# Swapping side chains on a nanobody against acylphosphatase

Target, bacterial acylphosphatase: MQIKDNEGGQGGLLKALHIKVAGRVQGVWFRAGTQKAAQDLDLAGWVRNMPDGAVEIHIQGEKTSVDRLLSWCYHGSCGARVDKVDFNETEVDPLLKGFSIRY

Starting nanobody, numbered sequentially along the chain: QVQLVESGGGLVQAGGSLRLSCTASGRTSGILDVAWFRQAPGKERDRVSAINVFFGPTWYHDSVKGRFTISRDNAKNTVYLQMNSLKPEDTAVYYCAAVVLEPGVRTLKFGYWGQGTQVTVSS

Structure prediction before any mutation:
């Protein structure tokens, strides 16, 4: 009996994304909001400001939780105006624990 | 593909109320966010309110906080915008839009839009 979902996800699998968020996203508590959301979802990774004004994120963990964090990025923090969210799959870093803000 | 249909617009006196509905059809399982936007003549399109399907948090533009309430009925694939204490400044075409996660997508954006519904608030 096949019990796995075919297109809605592969529950229990690890997933990693590299995410770039463009818009008015620096100086508006975006990184702190990302960290809080990732912690609530038990995700590992990091978030940092980029010189071009964007925010860069590495996120990894259970597939459904990763997709939910991705959705949060488009919603953004209260003061943010998110214009664009680009993402691609990347490799899980097995040494990462927790979710940090990098400078 | 997702199709969005708005309803509930119309003419109302200042201080009155309207409820807008946005019903989604098609491949709705990938919808992440639904938002209401509005565009008044000569102005840029502004996001009015948004709701996240998974987390349930709601967002409101400061100009509508306390007067507008966004909600959803998942059984009907419908998102509502309850608009109370309407002002002439709320006059605009209101659009429903969705962010949908589909296979092969590498950029999130509001990629699906309704045709819009006119809201006119008379003084």
């Amino acid at each position: 009996m096949q019990i796995k979902d075919n297109e809605g996800g592969q529950g229990g699998l690890l997933k990693a994304l590299h995410i770039k968020v463009a818009g008015r996203v620096q100086g508006v508590w975006f990184r702190a909001g990302t960290q809080k959301a990732a912690q609530d979802l038990d995700l590992a990774g990091w978030v940092r400001n980029m010189p071009d004004g964007a925010v860069e994120i590495h996120i990894q963990g259970e597939k459904t939780s990763v997709d939910r964090l991705l959705s949060w990025c488009y919603h953004g923090s209260c003061g943010a105006r998110v214009d664009k969210v680009d993402f691609n799959e990347t490799e899980v870093d097995p040494l990462l624990k927790g979710f940090s803000i990098r400078y | 593909q997702v199709q969005l249909v708005e309803s509930g617009g119309g003419l109302v006196q200042a201080g009155g109320s309207l409820r807008l509905s946005c019903t989604a059809s098609g491949r709705t399982s990938g919808i992440l966010d639904v938002a209401w936007f509005r565009q008044a003549p000569g102005k840029e399109r502004d996001r009015v309110s948004a709701i996240n399907v998974f987390f349930g948090p709601t967002w409101y533009h400061d100009s509508v906080k306390g007067r507008f309430t966004i909600s959803r009925d998942n059984a009907k694939n419908t998102v509502y915008l309850q608009m109370n204490s309407l002002k002439p400044e709320d006059t605009a075409v209101y659009y429903c839009a969705a962010v949908v996660l589909e296979p092969g997508v590498r950029t999130l954006k509001f990629g699906y839009w309704g045709q819009g519904t006119q809201v006119t608030v008379s003084s």

None of these binders has been made or assayed; all structures and binding outcomes are predictions.

## Variant 1

Q: Does the L101V variant hold the target more tightly than the starting baseline?

A: Seemingly not; its predicted grip loosens. In CDR3, L101 rests against target D67 and F87. The shorter valine may not reach them, but there is no reliable pose to check.

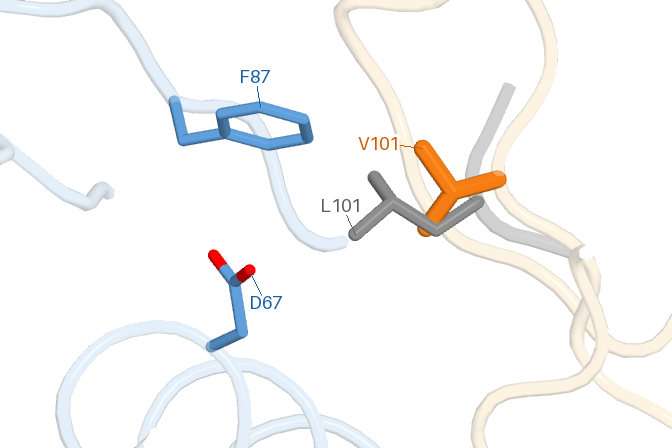
L101V, with the old side chain gray, the new one orange, and target D67 and F87 blue. The close-ups each come from a single predicted structure, whose polar contacts are dashed; the text goes by what most predictions agree on, which may be fewer bonds.

## Variant 2

Q: Do the CDR3 swaps L108I and F110V make a stronger or weaker binder?

A: Stronger, by prediction, and both enter the baseline. Residue 108 stops packing against target V85 but keeps their backbone hydrogen bond. Residue 110 still touches target Y74 and adds a backbone hydrogen bond to it. The binder shifts, and its E44 gains a salt bridge with target R24. Neither swap can be credited alone.

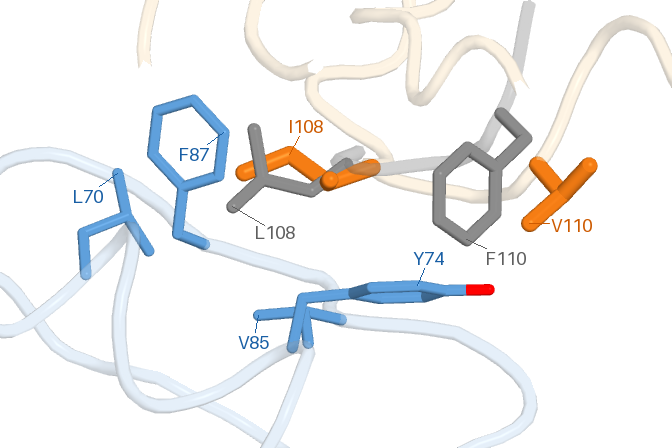
L108I and F110V beside target L70, Y74, V85 and F87.

## Variant 3

Q: Were the binder to carry T58Y in CDR2, how would it fare?

A: Likely far worse than the baseline. T58 only grazes target S71, and the tyrosine variant cannot be placed reliably, so the contacts offer no explanation.

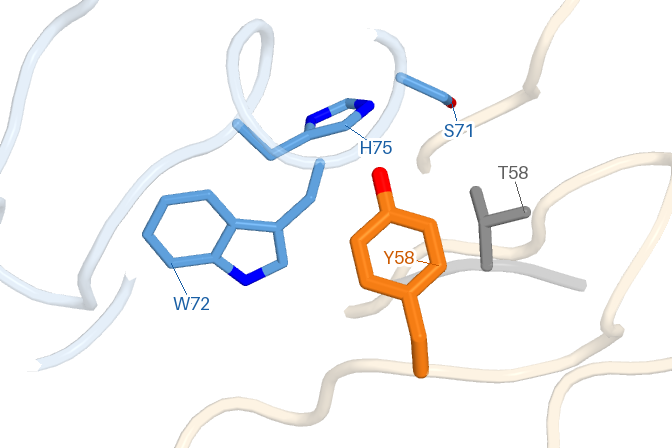
T58Y near target S71, W72 and H75.

## Variant 4

Q: Do D33I, T58F and G111S tighten the binder's hold?

A: Seemingly yes; the predicted gain is large, and all three carry forward. In CDR1, residue 33 trades a hydrogen bond to target H75 for packing against Y74. F58 meets both target rings, while residue 111 still makes no lasting contact. As the binder repositions, its N52 gains hydrogen bonds to target H75 and the S71 backbone, and the salt bridge disappears. Nonpolar cover for the two rings plausibly helps, though no swap is isolated.

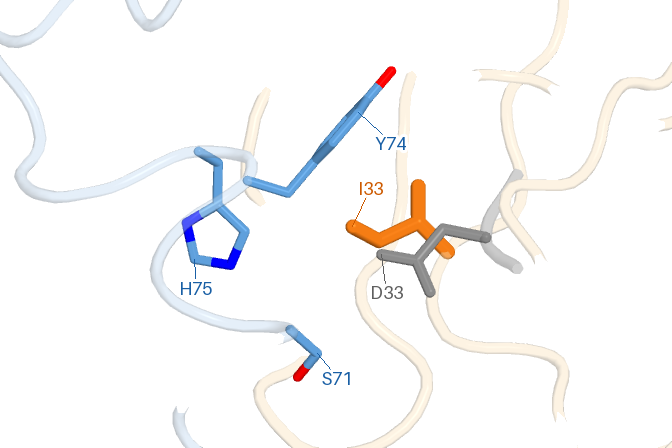
D33I with target S71, Y74 and H75.

## Variant 5

Q: Is the variant with L32F, I33M and F58I stronger or weaker than the baseline?

A: Much weaker, as modelled. In the baseline, L32 touches target S71, while I33 and F58 cover the target's Y74/H75 patch. The replacements are all hydrophobic, suggesting that shape matters too, but without a trustworthy pose the cause stays open.

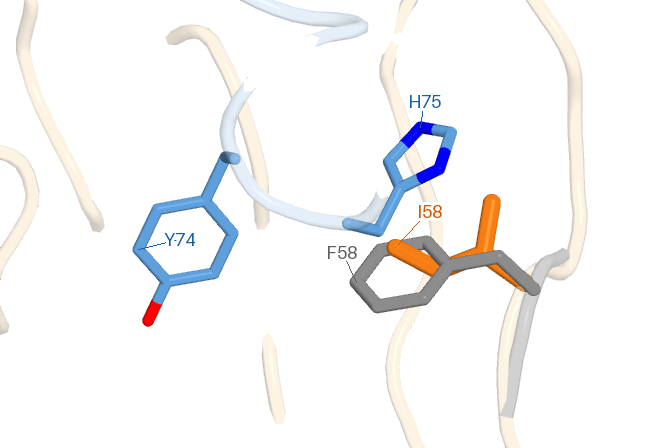
F58I, laid onto the earlier design's pose, beside target Y74 and H75.

## Variant 6

Q: How would the binder fare with I33Y, N52D and F58T?

A: Likely far worse, and no dependable pose emerges. The swaps alter two side chains lying against target Y74 and put a charge at CDR2's N52, which hydrogen-bonds to target S71 and H75. Any of these could contribute.

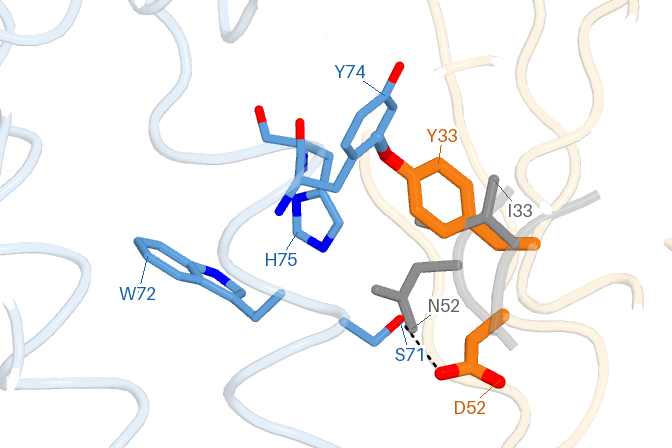
N52D and I33Y near target S71, W72, Y74 and H75.

## Variant 7

Q: Does the variant with N52Y, L101M and V105I hold on more tightly?

A: Seemingly not; its computed grip loosens greatly. Y52 touches target H75 but loses asparagine's hydrogen bonds. In a shifted pose, M101 leaves target D67 and F87 for S71 and Y74, and I105 moves from target F87 to K84. Losing the polar anchor and uncovering F87 may both hurt.

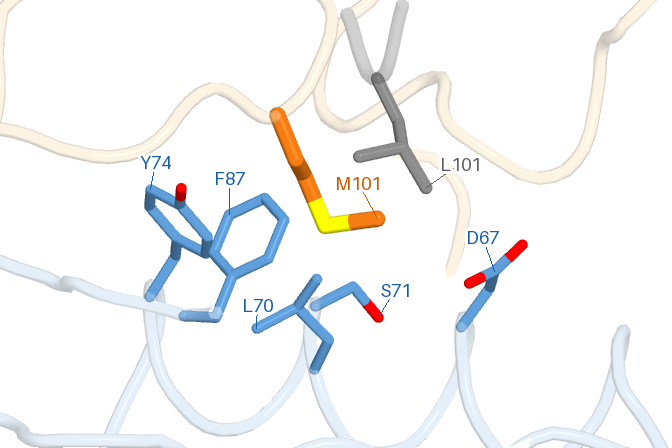
L101M among target D67, L70, S71, Y74 and F87.

## Variant 8

Q: Do I33G, R106K and I108L strengthen or weaken binding?

A: They weaken predicted binding sharply. Glycine, lacking a side chain, gives up I33's contact with target Y74. K106 and L108 keep their backbone hydrogen bonds to target F87 and V85, respectively. The gap at position 33 is a plausible cause, though an unproven one.

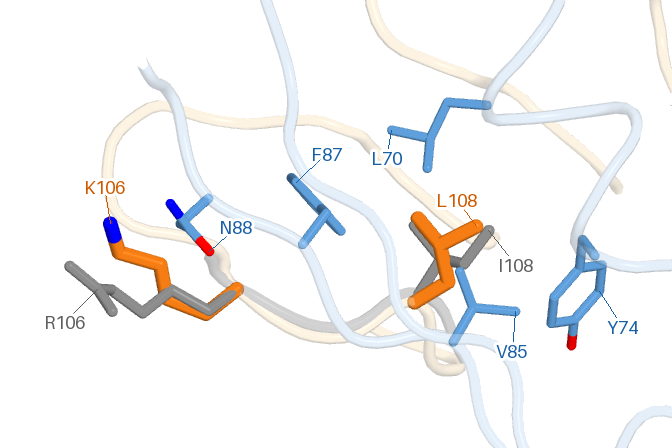
I108L and R106K with target L70, Y74, V85, F87 and N88.

## Variant 9

Q: Were the binder to carry I108L alone, how would it fare?

A: Likely better, and it becomes the baseline. Like isoleucine, leucine nestles among target L70, Y74, V85 and F87. Binder T107 gains packing against target K84 but loses a hydrogen bond to the V85 backbone, so the contacts do not clearly explain the gain. The result suggests that I33G, R106K or both cause variant 8's decline.

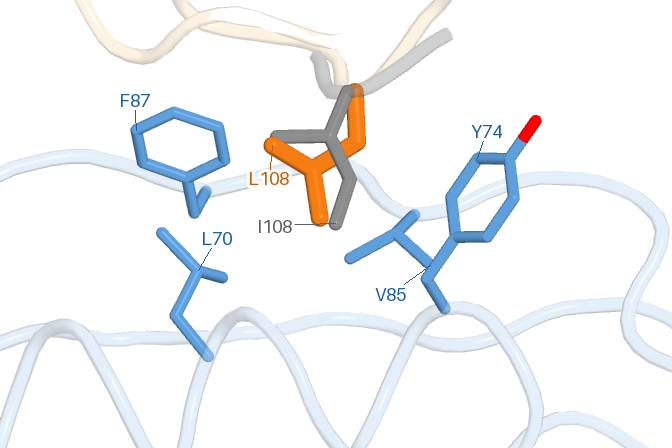
I108L among target L70, Y74, V85 and F87.

## Variant 10

Q: Do I33Y, N52D and F54H give a tighter grip?

A: Seemingly not; the modelled grip is far looser. Y33 only skims target S71 and Y74, and D52 bonds to target S71 but no longer to H75. H54 retains target R68 and adds L41. Binder F58 and V99 also lose Y74, so disruption around the target's two rings may be responsible.

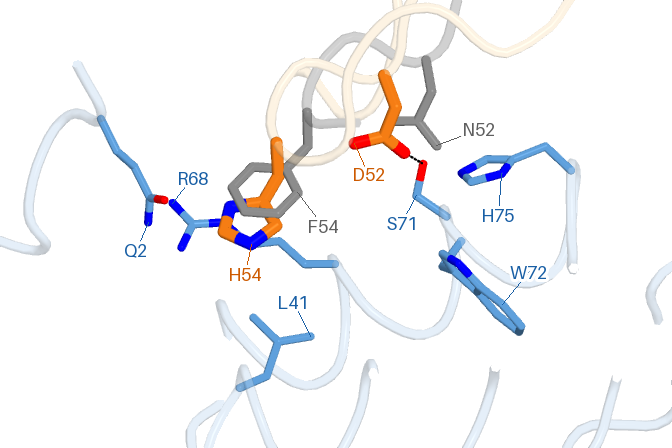
N52D and F54H with target L41, R68, S71, W72 and H75.

## Variant 11

Q: Is a binder with N52E, V105F and L108N stronger or weaker?

A: Far weaker, by prediction, with no credible pose. The swaps lengthen and charge a hydrogen-bonding side chain, add bulk beside target F87, and put an amide in L108's hydrophobic seat. Their separate effects are unknown.

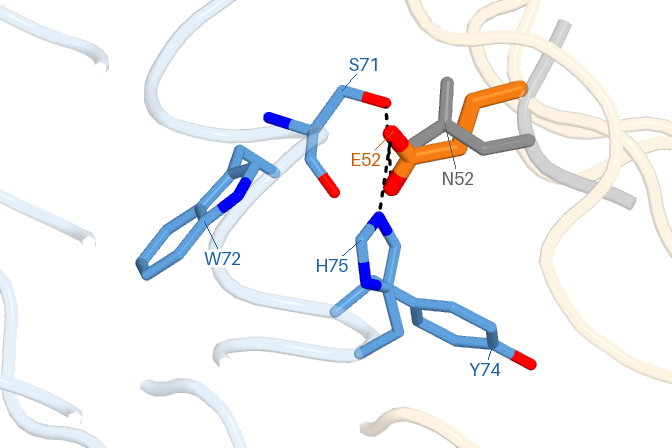
N52E near target S71, W72, Y74 and H75.

## Variant 12

Q: How would a binder carrying F54Y and F58G compare with the baseline?

A: Likely much worse. Y54 keeps target R68 and reaches L41, but G58 abandons target Y74 and H75, and binder N52 loses H75 too. Removing the ring at 58 seems the likelier cause, although the swaps come together.

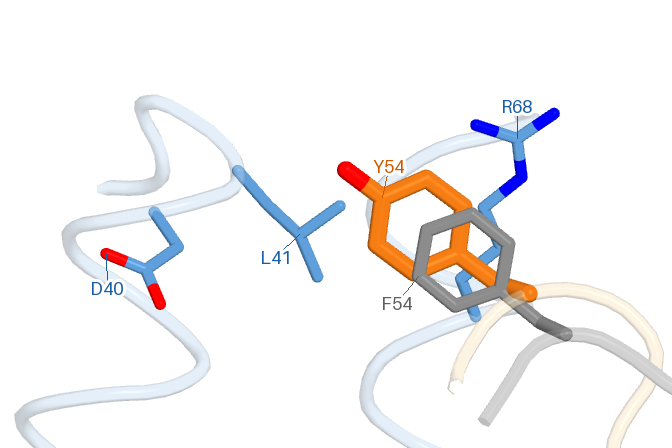
F54Y beside target D40, L41 and R68.

## Variant 13

Q: Does the F54I variant hold the target more tightly?

A: Seemingly not; its predicted hold is far weaker. In CDR2, F54 lies against target R68, whereas isoleucine finds no stable partner. The binder shifts, and its N52 loses hydrogen bonds to target H75 and the S71 backbone. A flat ring against arginine may steady this loop better than a branched side chain.

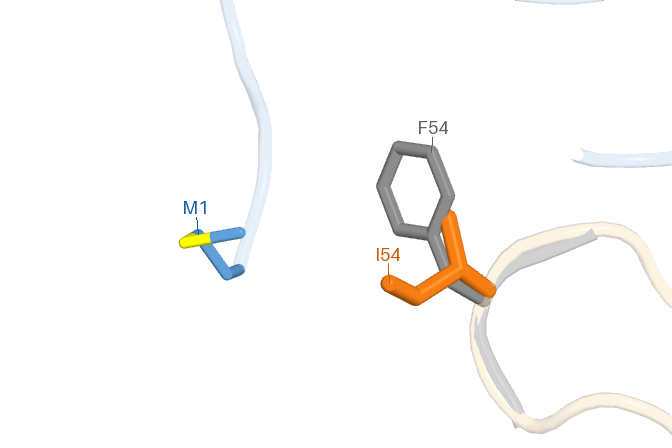
F54I, with the old binder laid onto the new pose and target M1 drawn.

## Variant 14

Q: On the present baseline, is L101V stronger or weaker?

A: Much weaker, as computed. L101 now spans target D67, L70 and F87, while valine, one carbon shorter, merely brushes the latter two. Together with variant 1, this suggests that the position needs leucine's reach.

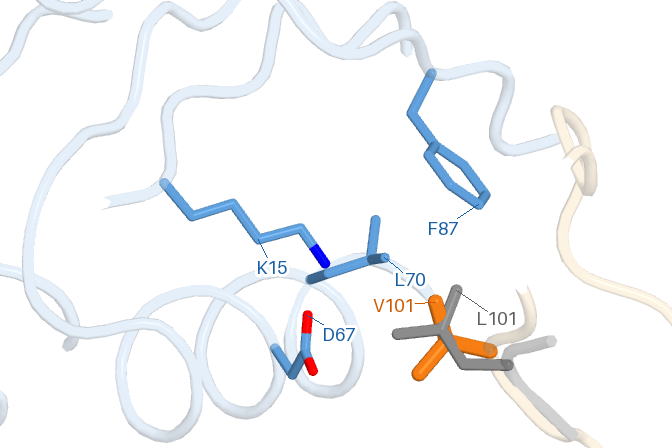
L101V with target K15, D67, L70 and F87.

## Variant 15

Q: Were the binder to carry F55W, L108T and V110L, how would it fare?

A: Likely far worse. W55 gains contacts with target A37 and L41 and a hydrogen bond to the R68 backbone. However, T108 retains only target Y74, losing the backbone bond to V85, and L110 has no lasting contact. A small polar residue at 108 probably leaves its hydrophobic seat underfilled, though the other swaps may contribute.

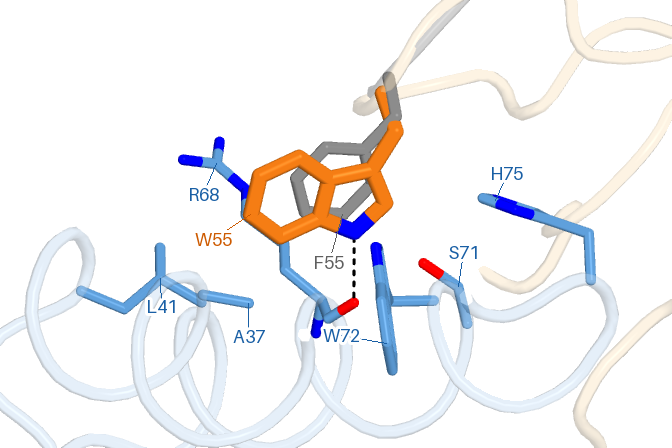
F55W among target A37, L41, R68 and W72.

## Variant 16

Q: Do I33L, V105R and T107D tighten the grip?

A: Seemingly not; it is predicted to loosen greatly. L33 loses target Y74, R105 loses target F87, and D107 loses target K84 and D86. Binder R106's backbone bond to F87 also breaks. Repulsion between D107 and the likewise acidic D86 may help peel CDR3 away.

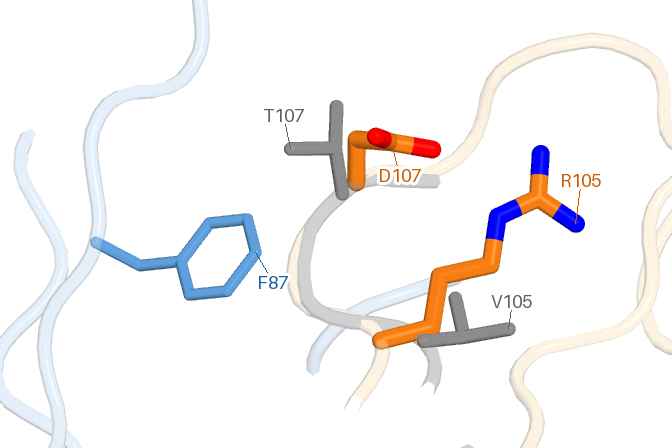
T107D and V105R near target F87, with the old binder laid onto the new pose.

## The resulting design

Variant 9 is the best overall, carrying D33I, T58F, F110V and G111S, with L108 restored. It is predicted to bind far better than the start, through a confidently modelled interface.

Its sequence: QVQLVESGGGLVQAGGSLRLSCTASGRTSGILIVAWFRQAPGKERDRVSAINVFFGPFWYHDSVKGRFTISRDNAKNTVYLQMNSLKPEDTAVYYCAAVVLEPGVRTLKVSYWGQGTQVTVSS

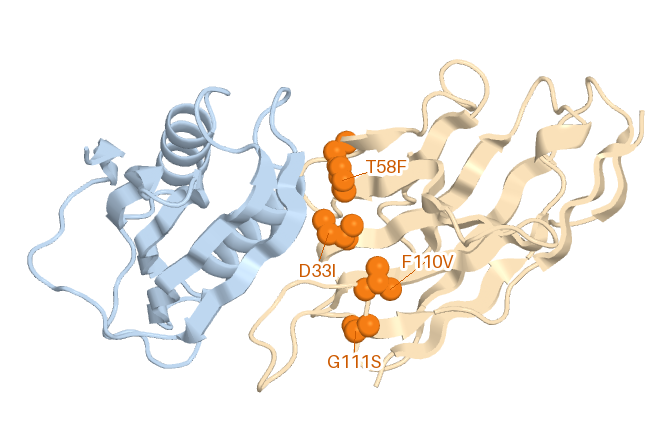
The final complex, with the target pale blue, the binder pale orange, and side chains that differ from the start as orange spheres.

## What this target wants

The predictions favor nonpolar cover for the target's helical Y74 and H75, supplied by binder I33, F58 and V99. Alongside, they favor a compact, neutral N52 that hydrogen-bonds to target S71 and H75, and an aromatic F54 against target R68.

In CDR3, they favor leucines at 101 and 108, both reaching target L70 and F87. The backbones of binder R106 and L108 pair with the target strand at F87 and V85, supported by V105's packing and T107's hydrogen bond to target D86.

The clearest swaps to avoid are L101V and F54I, along with T58Y, tried only on an early baseline. Combined swaps argue less directly against glycine at 33 or 58, charge or bulk at 52, charge at 105 or 107, and polar side chains at 108.